# Tuning a minibinder against a Henriciella DUF1311 protein

The target was the DUF1311 domain-containing protein from Henriciella.

Target sequence: MTPRTVLLPLALLLFASGCQGYKTRGACDDDVDRLQGAIRDTTTYLDALRPELRAGFAELHDCDRISEGCDAETWLLRAQNMQRAHQDVRTRFARAVELWSPDACVPHLQNYTLSPPDPATWRGYFFTLDETGDQIDELVDRFERRVG

Starting binder sequence: MKKEEIKEKLKERAENGATVDEIVEILLATKEAAKAGKLTDEEIDDMLFAVLNIAQALPPEKRKELAKKLREEAAKGSLMPYLIAHLLEIYM

Structure prediction before any mutation:
């Protein structure tokens, strides 16, 4: 028999595989919901972190002026707790970004009212988490020195 | 605005200082270049760090004004200005 018969079934298989590369609307909705939740949780965390960082550096300032009145042991524990919580938030955010596959959802992207963050937005969140993490690490380091 | 123009503006503003409006303009240009795929992750980080350093050199009243303007830009749906405003408010 001729090569046409063999080539036709093979071509159909390749074409069908290429056309089925996209996720369903429901699966993409789930991915977007997970990502939006992670963004919301991270933003809420960062907003709550701001007064805690301010309070920590204010205490360090006061400790520098009145060292005998400084409660460095309590603040060291508090800063260490902040450090652990911060790592957990960063890990959860990074996991949500890693699991998001926008290329698989191209047919559905117009359905989302909150635009999934673009690469610049991911980078902005990682940049901010790393900068605030450095601030927490400084609190830990400086209170450790006072305790010891 | 092209990557090279952003870098040149950042260098000039780091040496000479910047107005609030110039900082907002550069940050938004950085966001648009990153969104267009024109910047590597390292380049984005470097540009954000440069913006933050230029902003921290502002007098306190100008830093408050900048944070307010960045939050206004964020209300239009852009999260990167919000993130920079957040850092400025921590440092204040």

All structures and binding effects described here were predicted by a model, and none was measured experimentally.

## Around target residues F127 and Y125

The first candidate carried F49->K in the binder's third helix, where the phenylalanine lay against the target's F127. Predicted binding improved greatly, and this design became the incumbent, the base for subsequent swaps. The lysine still touched F127 and added a salt bridge to target E131. Its long hydrocarbon stem probably stood in for the ring, while its charged tip found a partner that phenylalanine could not use.

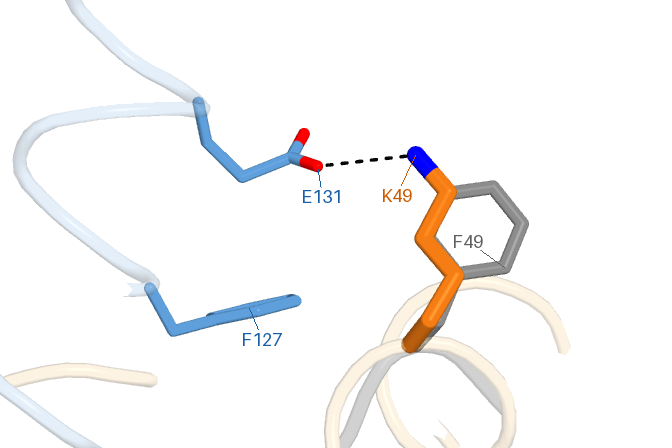
F49->K beside target F127 and E131, with the old side chain in gray, the new one in orange and target residues in blue. Throughout, dashed lines are the polar contacts of just the one model drawn; some don't hold up in repeat predictions, and the text doesn't count them.

In the binder's fifth helix, L79->E replaced a leucine that rested on target T121 and Y125. The swap was predicted to stabilize the complex and was carried forward. Glutamate touched the same residues, so the contacts did not explain the gain, though a side chain capable of hydrogen bonding may suit these hydroxyl-bearing neighbors.

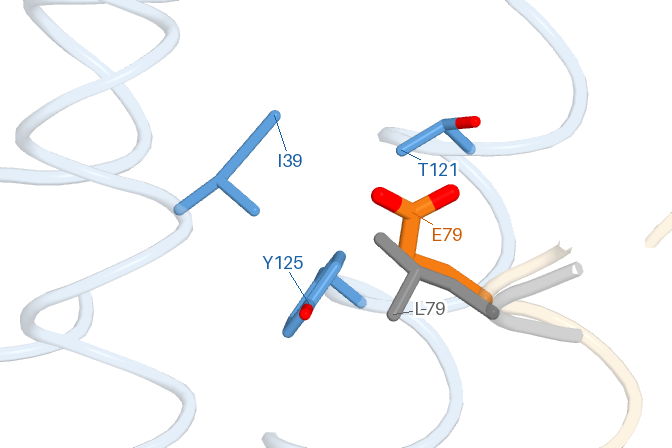
L79->E with target I39, T121 and Y125.

Next came L48->P, at a third-helix leucine that also leaned on target F127. Predicted binding fell sharply, and the incumbent stayed. The model could not place this binder with confidence. Losing the leucine's hydrophobic contact was a likely cause, perhaps compounded by proline's tendency to break helices.

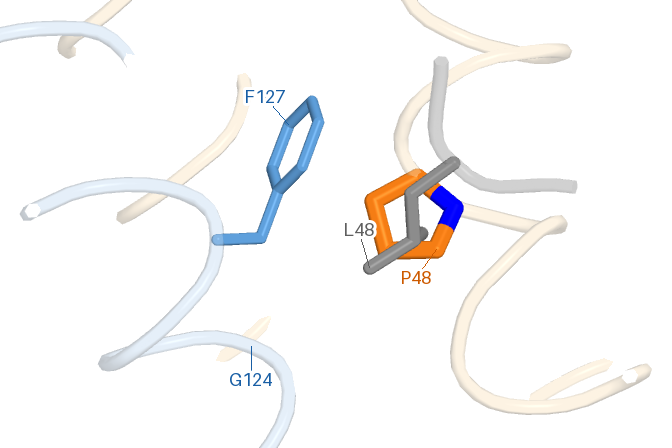
L48->P with target G124 and F127.

E79->W revisited the glutamate lying against target T121 and Y125. Predicted binding was essentially unchanged, so glutamate was retained. Tryptophan covered target A120, T121 and G124 and hydrogen-bonded to T121, while binder Y91 reached target F57. However, binder A34 and M80 left A120, and binder H86 lost its hydrogen bond to the backbone of target L46. The gains and losses may have canceled out.

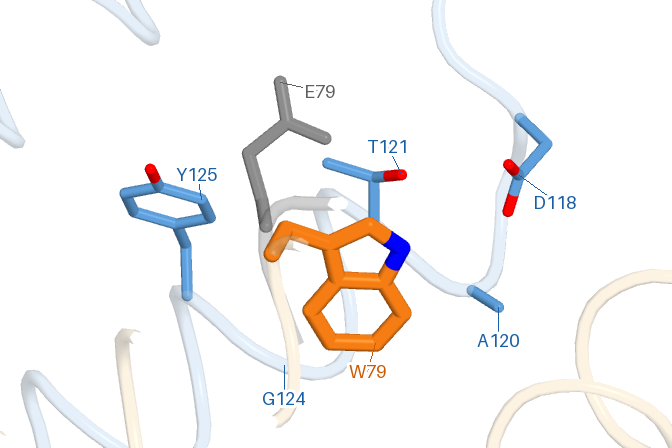
E79->W among target D118, A120, T121, G124 and Y125.

## The target's R123 and L53 patches

D41->A removed a third-helix aspartate that sat against target R123 and formed a salt bridge with it. This was predicted to destabilize the complex severely, and the swap was dropped. Alanine made no lasting target contact, and the binder shifted, breaking hydrogen bonds from its H86, E89 and Y91 to target L46, R54 and E131, respectively. The charge pair seemed to help position even the fifth helix.

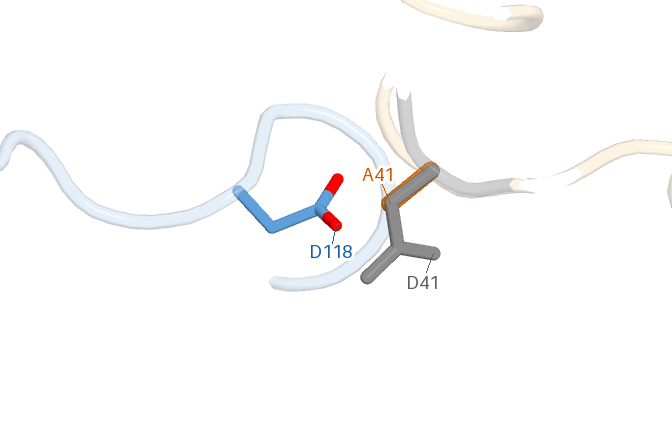
D41->A with target D118, the old binder superimposed on the new pose.

On the fifth helix, I90->R changed an isoleucine nestled against target R50 and L53. The candidate had far weaker predicted binding than the incumbent. Arginine touched target Q135 instead, while binder Y91 lost both its contact with Q135 and its hydrogen bond to target E131. A long, positive side chain probably fit poorly beside a leucine and another arginine, and disturbed its neighbor by turning elsewhere.

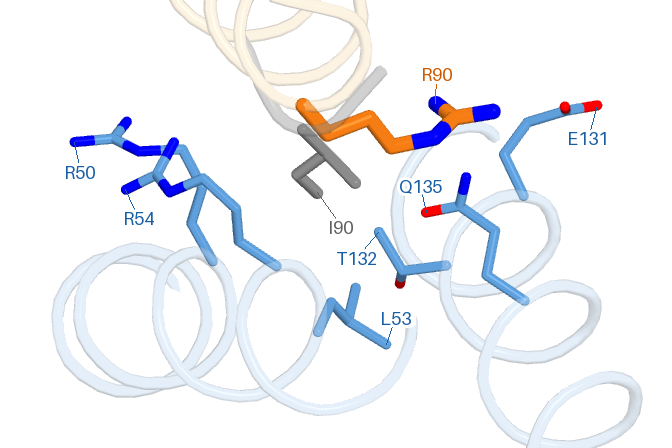
I90->R with target R50, L53, R54, E131 and Q135.

The binder's I44, in the third helix, lay against target R123. With I44->F, predicted binding was reduced, and isoleucine stayed. The ring kept the R123 contact and reached target A120, but binder H86 lost its hydrogen bond to the target's L46 backbone. The different shape may have altered how the binder sat.

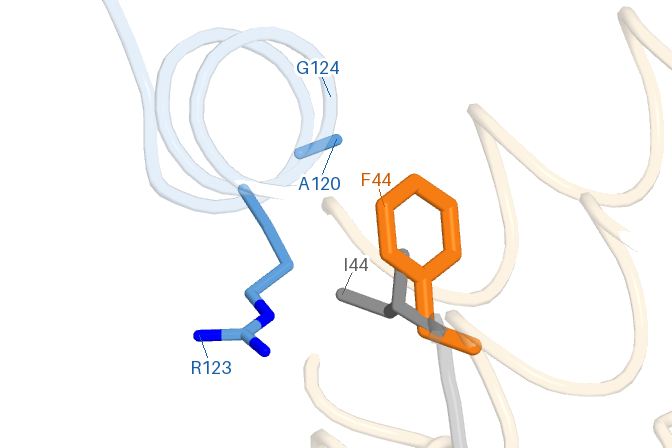
I44->F beside target A120, R123 and G124.

A34->W put tryptophan in the binder's second helix, where alanine had touched target A120. A large drop in predicted binding ruled it out. The tryptophan contacted both A120 and target R123, and binder K35 gained a salt bridge to target D118. Those additions did not account for the loss; one possibility was that the bulky ring strained a close approach between the proteins.

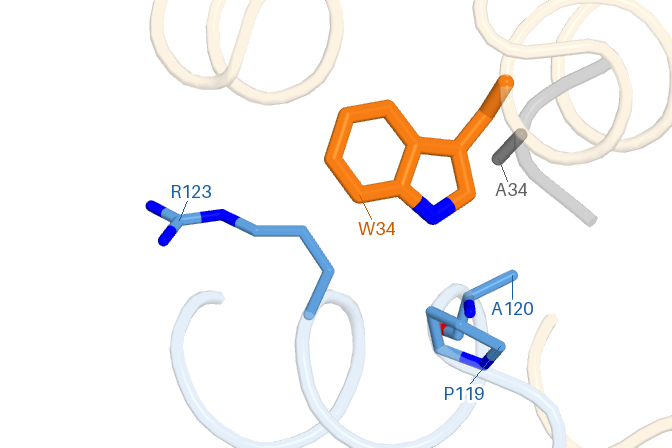
A34->W beside target P119, A120 and R123.

I90->W tested another replacement for the isoleucine on target R50 and L53. It was predicted to destabilize the complex strongly and was not kept. Tryptophan spread across target L53, R54, F57 and Q135, but neither it nor binder H86 lay against target R50. Since arginine also fared badly, this site appeared to prefer a compact hydrophobic side chain to one with greater reach.

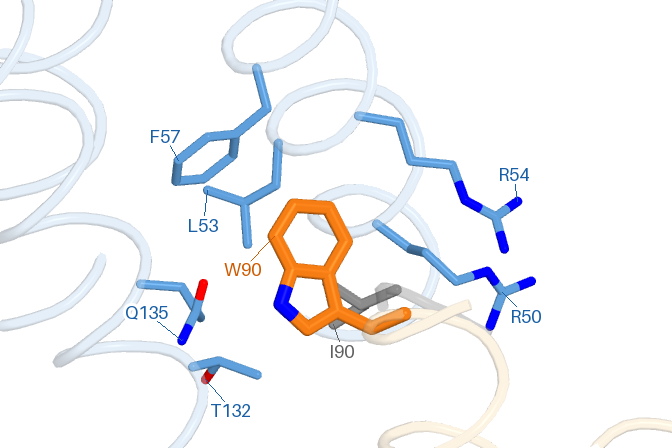
I90->W with target R50, L53, R54, F57 and Q135.

## Along the target helix from R123 to E131

L87->S shortened a fifth-helix leucine that contacted target F127, T128 and E131. Predicted binding was greatly reduced relative to the incumbent. Serine only grazed T128, binder L48 came away from F127, and binder K49 lost its salt bridge to E131. New contacts from binder I44 to target P119 and A120, and from binder Y82 to target D47, did not compensate. The leucine probably supported the surrounding interactions as well as making its own.

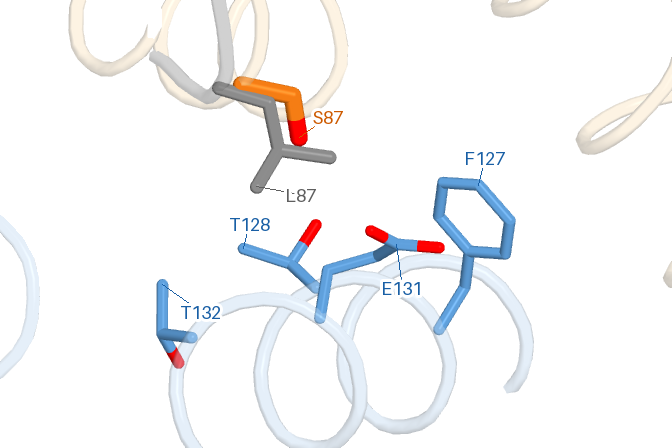
L87->S with target F127, T128, E131 and T132.

Back on the third helix, D45->I replaced an aspartate that formed a salt bridge with target R123. The modelled complex was much less stable, leaving the incumbent in place. Isoleucine gave up the bridge and settled against target F127. This candidate alone could not separate the cost of losing the charge from that of introducing a larger, hydrophobic group.

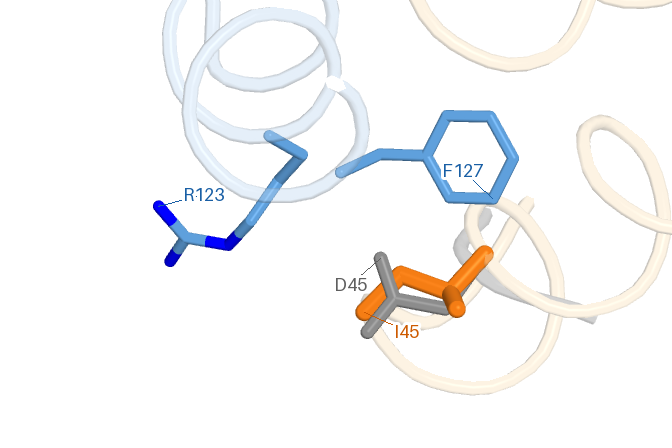
D45->I with target R123 and F127.

L87->Y offered an aromatic ring in place of the leucine on target F127, T128 and E131. Predicted binding dropped steeply, and leucine remained. No reliable arrangement of the complex emerged, so there were no new contacts to interpret. Together with the serine result, this suggested a snug site that serine underfilled and tyrosine overcrowded.

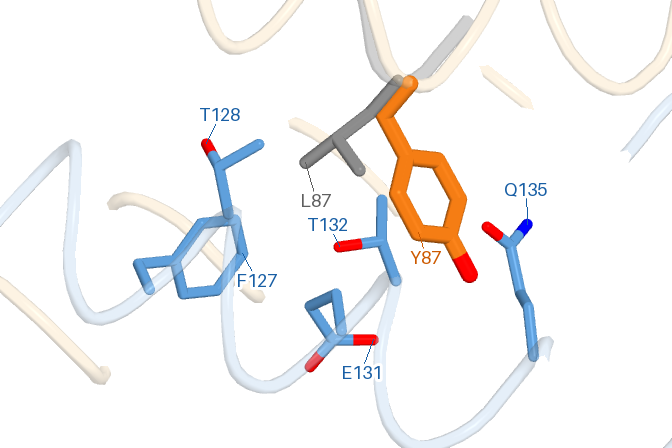
L87->Y with target F127, T128, E131, T132 and Q135.

With L48->S, a small polar residue took the place of the third-helix leucine on target F127. The swap was predicted to be highly destabilizing and was set aside. As with proline, the binder's placement became uncertain. Serine lacks proline's backbone constraint, which strengthened the case that the missing leucine side chain mattered.

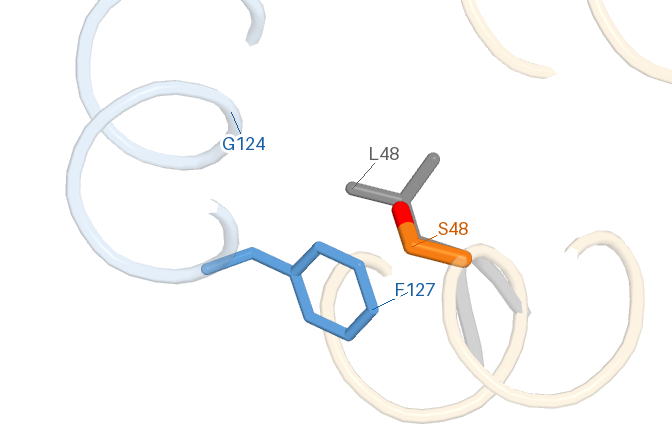
L48->S with target G124 and F127, the variant superimposed on the earlier design's pose.

L83->I exchanged a fifth-helix leucine, seated on target G124, Y125 and T128, for its isomer. Predicted binding fell far below the incumbent's. Isoleucine touched the same residues, although binder H86 lost its hydrogen bond to the target's L46 backbone. That hardly explained so large an effect. Glycine lets a neighboring helix approach closely, and isoleucine's branch near the backbone may have spoiled the fit.

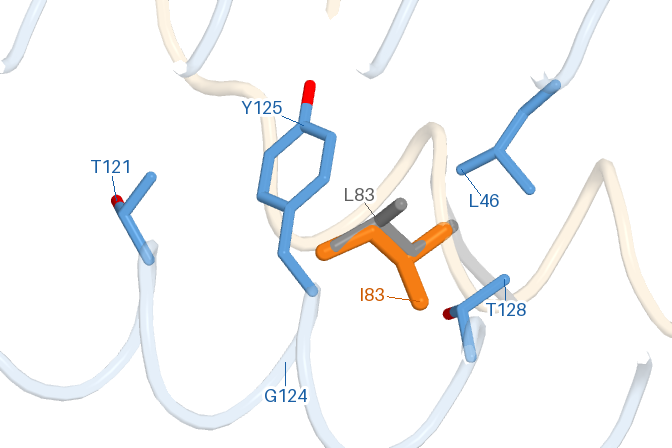
L83->I among target L46, T121, G124, Y125 and T128.

L48->R placed a long, charged side chain where the binder's leucine met target F127. Here the predicted result was a much less stable complex, and the swap was discarded. The model again found no convincing way to seat the binder. Although lysine had suited neighboring position 49, position 48 seemed to need hydrophobic packing that proline, serine and arginine could not supply.

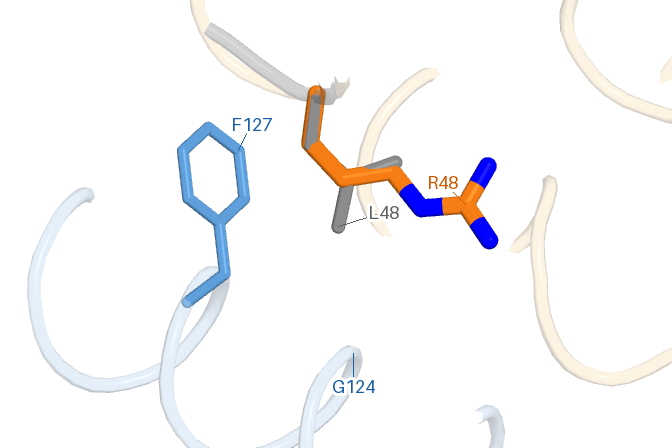
L48->R with target G124 and F127, the variant superimposed on the earlier design's pose.

L83->Q introduced an amide at the leucine facing target G124, Y125 and T128. Predicted binding was heavily reduced, so the incumbent held. Glutamine stayed against G124 and Y125 and hydrogen-bonded to T128, while binder E79 gained a hydrogen bond to Y125. Polar groups give up bonds to water when buried, so these additions may have offered little. Both swaps at this position pointed to a need for leucine's particular shape.

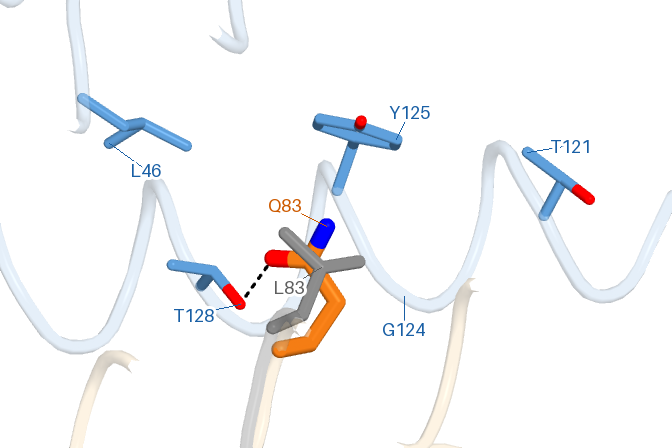
L83->Q among target L46, T121, G124, Y125 and T128.

## The target's polar surface at Q135 and R123

Near the end of the binder's fifth helix, Y91->R replaced a tyrosine that hydrogen-bonded to target E131 and touched target Q135. The swap was predicted to stabilize the complex substantially, making this candidate the incumbent. Arginine lay against target F57 and formed a salt bridge with target E138. Binder I90 left target R50 and picked up F57 and Q135, while binder H86 lost its bond to the target's L46 backbone. The new charge pair and the packing around F57 probably outweighed those losses, which also suggested that the H86 bond was dispensable.

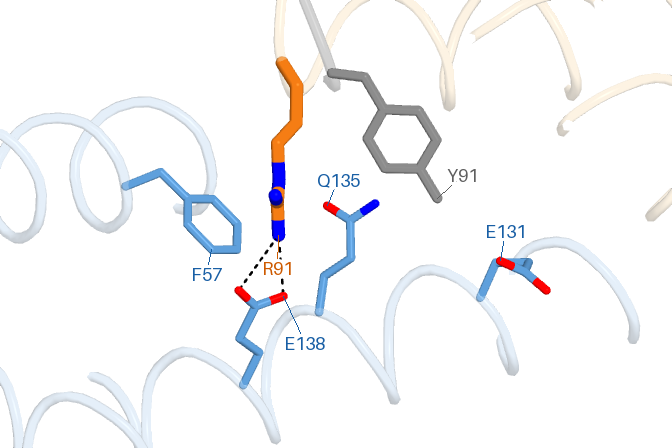
Y91->R with target F57, E131, Q135 and E138.

I44->E put a negative charge where the binder's isoleucine rested on target R123. Predicted binding was reduced, and the swap was not carried forward. Glutamate kept that contact and formed a salt bridge to R123, and binder K49 gained packing against target E131, but binder D45 lost its own bridge to R123. With binder D41 and D45 already nearby, another acid may simply have crowded like charges around the same partner.

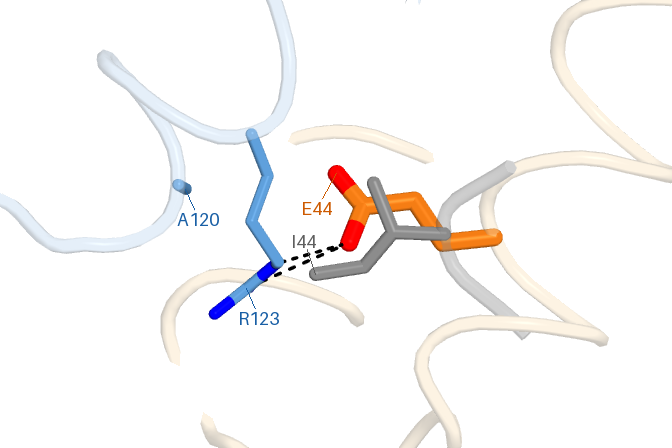
I44->E beside target A120 and R123.

D45->T substituted threonine for the binder aspartate paired with target R123. Predicted binding stayed about level, and the incumbent was retained. Threonine made no salt bridge and only brushed target F127. The bridge therefore appeared optional, and isoleucine's earlier penalty may have come from its size or hydrophobicity. That comparison was imperfect, because only the threonine candidate contained R91.

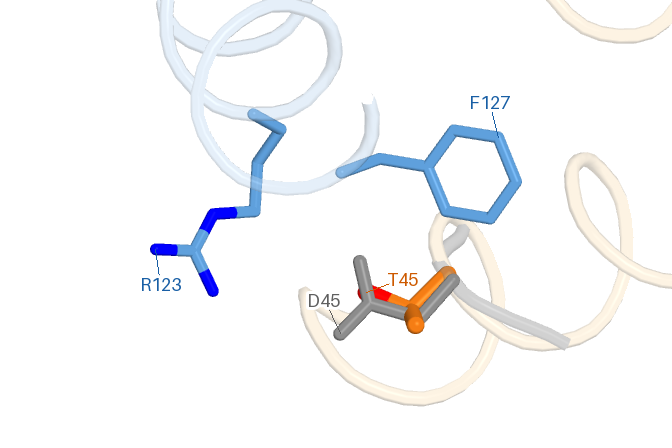
D45->T with target R123 and F127.

## The interface as a whole

The best design combined F49->K/L79->E/Y91->R. Its predicted binding was far better than that of the starting binder, and its interface was modelled with confidence.

Final binder sequence: MKKEEIKEKLKERAENGATVDEIVEILLATKEAAKAGKLTDEEIDDMLKAVLNIAQALPPEKRKELAKKLREEAAKGSEMPYLIAHLLEIRM

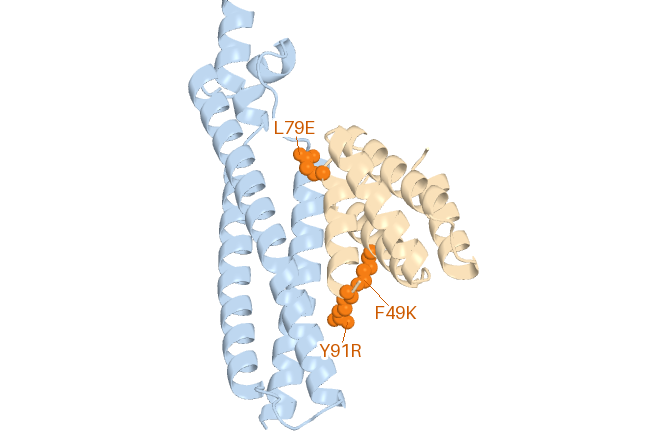
The whole final complex, with the target in pale blue, the binder in pale orange and the side chains that differ from the start as orange spheres.

The predictions favored a closely fitted hydrophobic center, with binder leucines 48, 83 and 87 covering the target helix around G124, F127 and T128. Every replacement tried there was costly, even isoleucine at 83. Around that center, they favored a small alanine at binder position 34 and isoleucines at 44 and 90.

Charges were favored in specific places: binder D41 against target R123, K49 against target F127 and E131, and R91 against target F57 and E138. Binder position 79 did about equally well with glutamate or tryptophan, perhaps because either could hydrogen-bond to target T121, as glutamate did in the final model. Position 45 accepted a small polar residue, aspartate or threonine.

By the same predictions, the things to avoid were disturbing the central leucines, removing the acid at binder position 41, adding one at 44, placing isoleucine at 45 or arginine at 90, and putting large rings at 34, 44 or 90, even when they touched more of the target.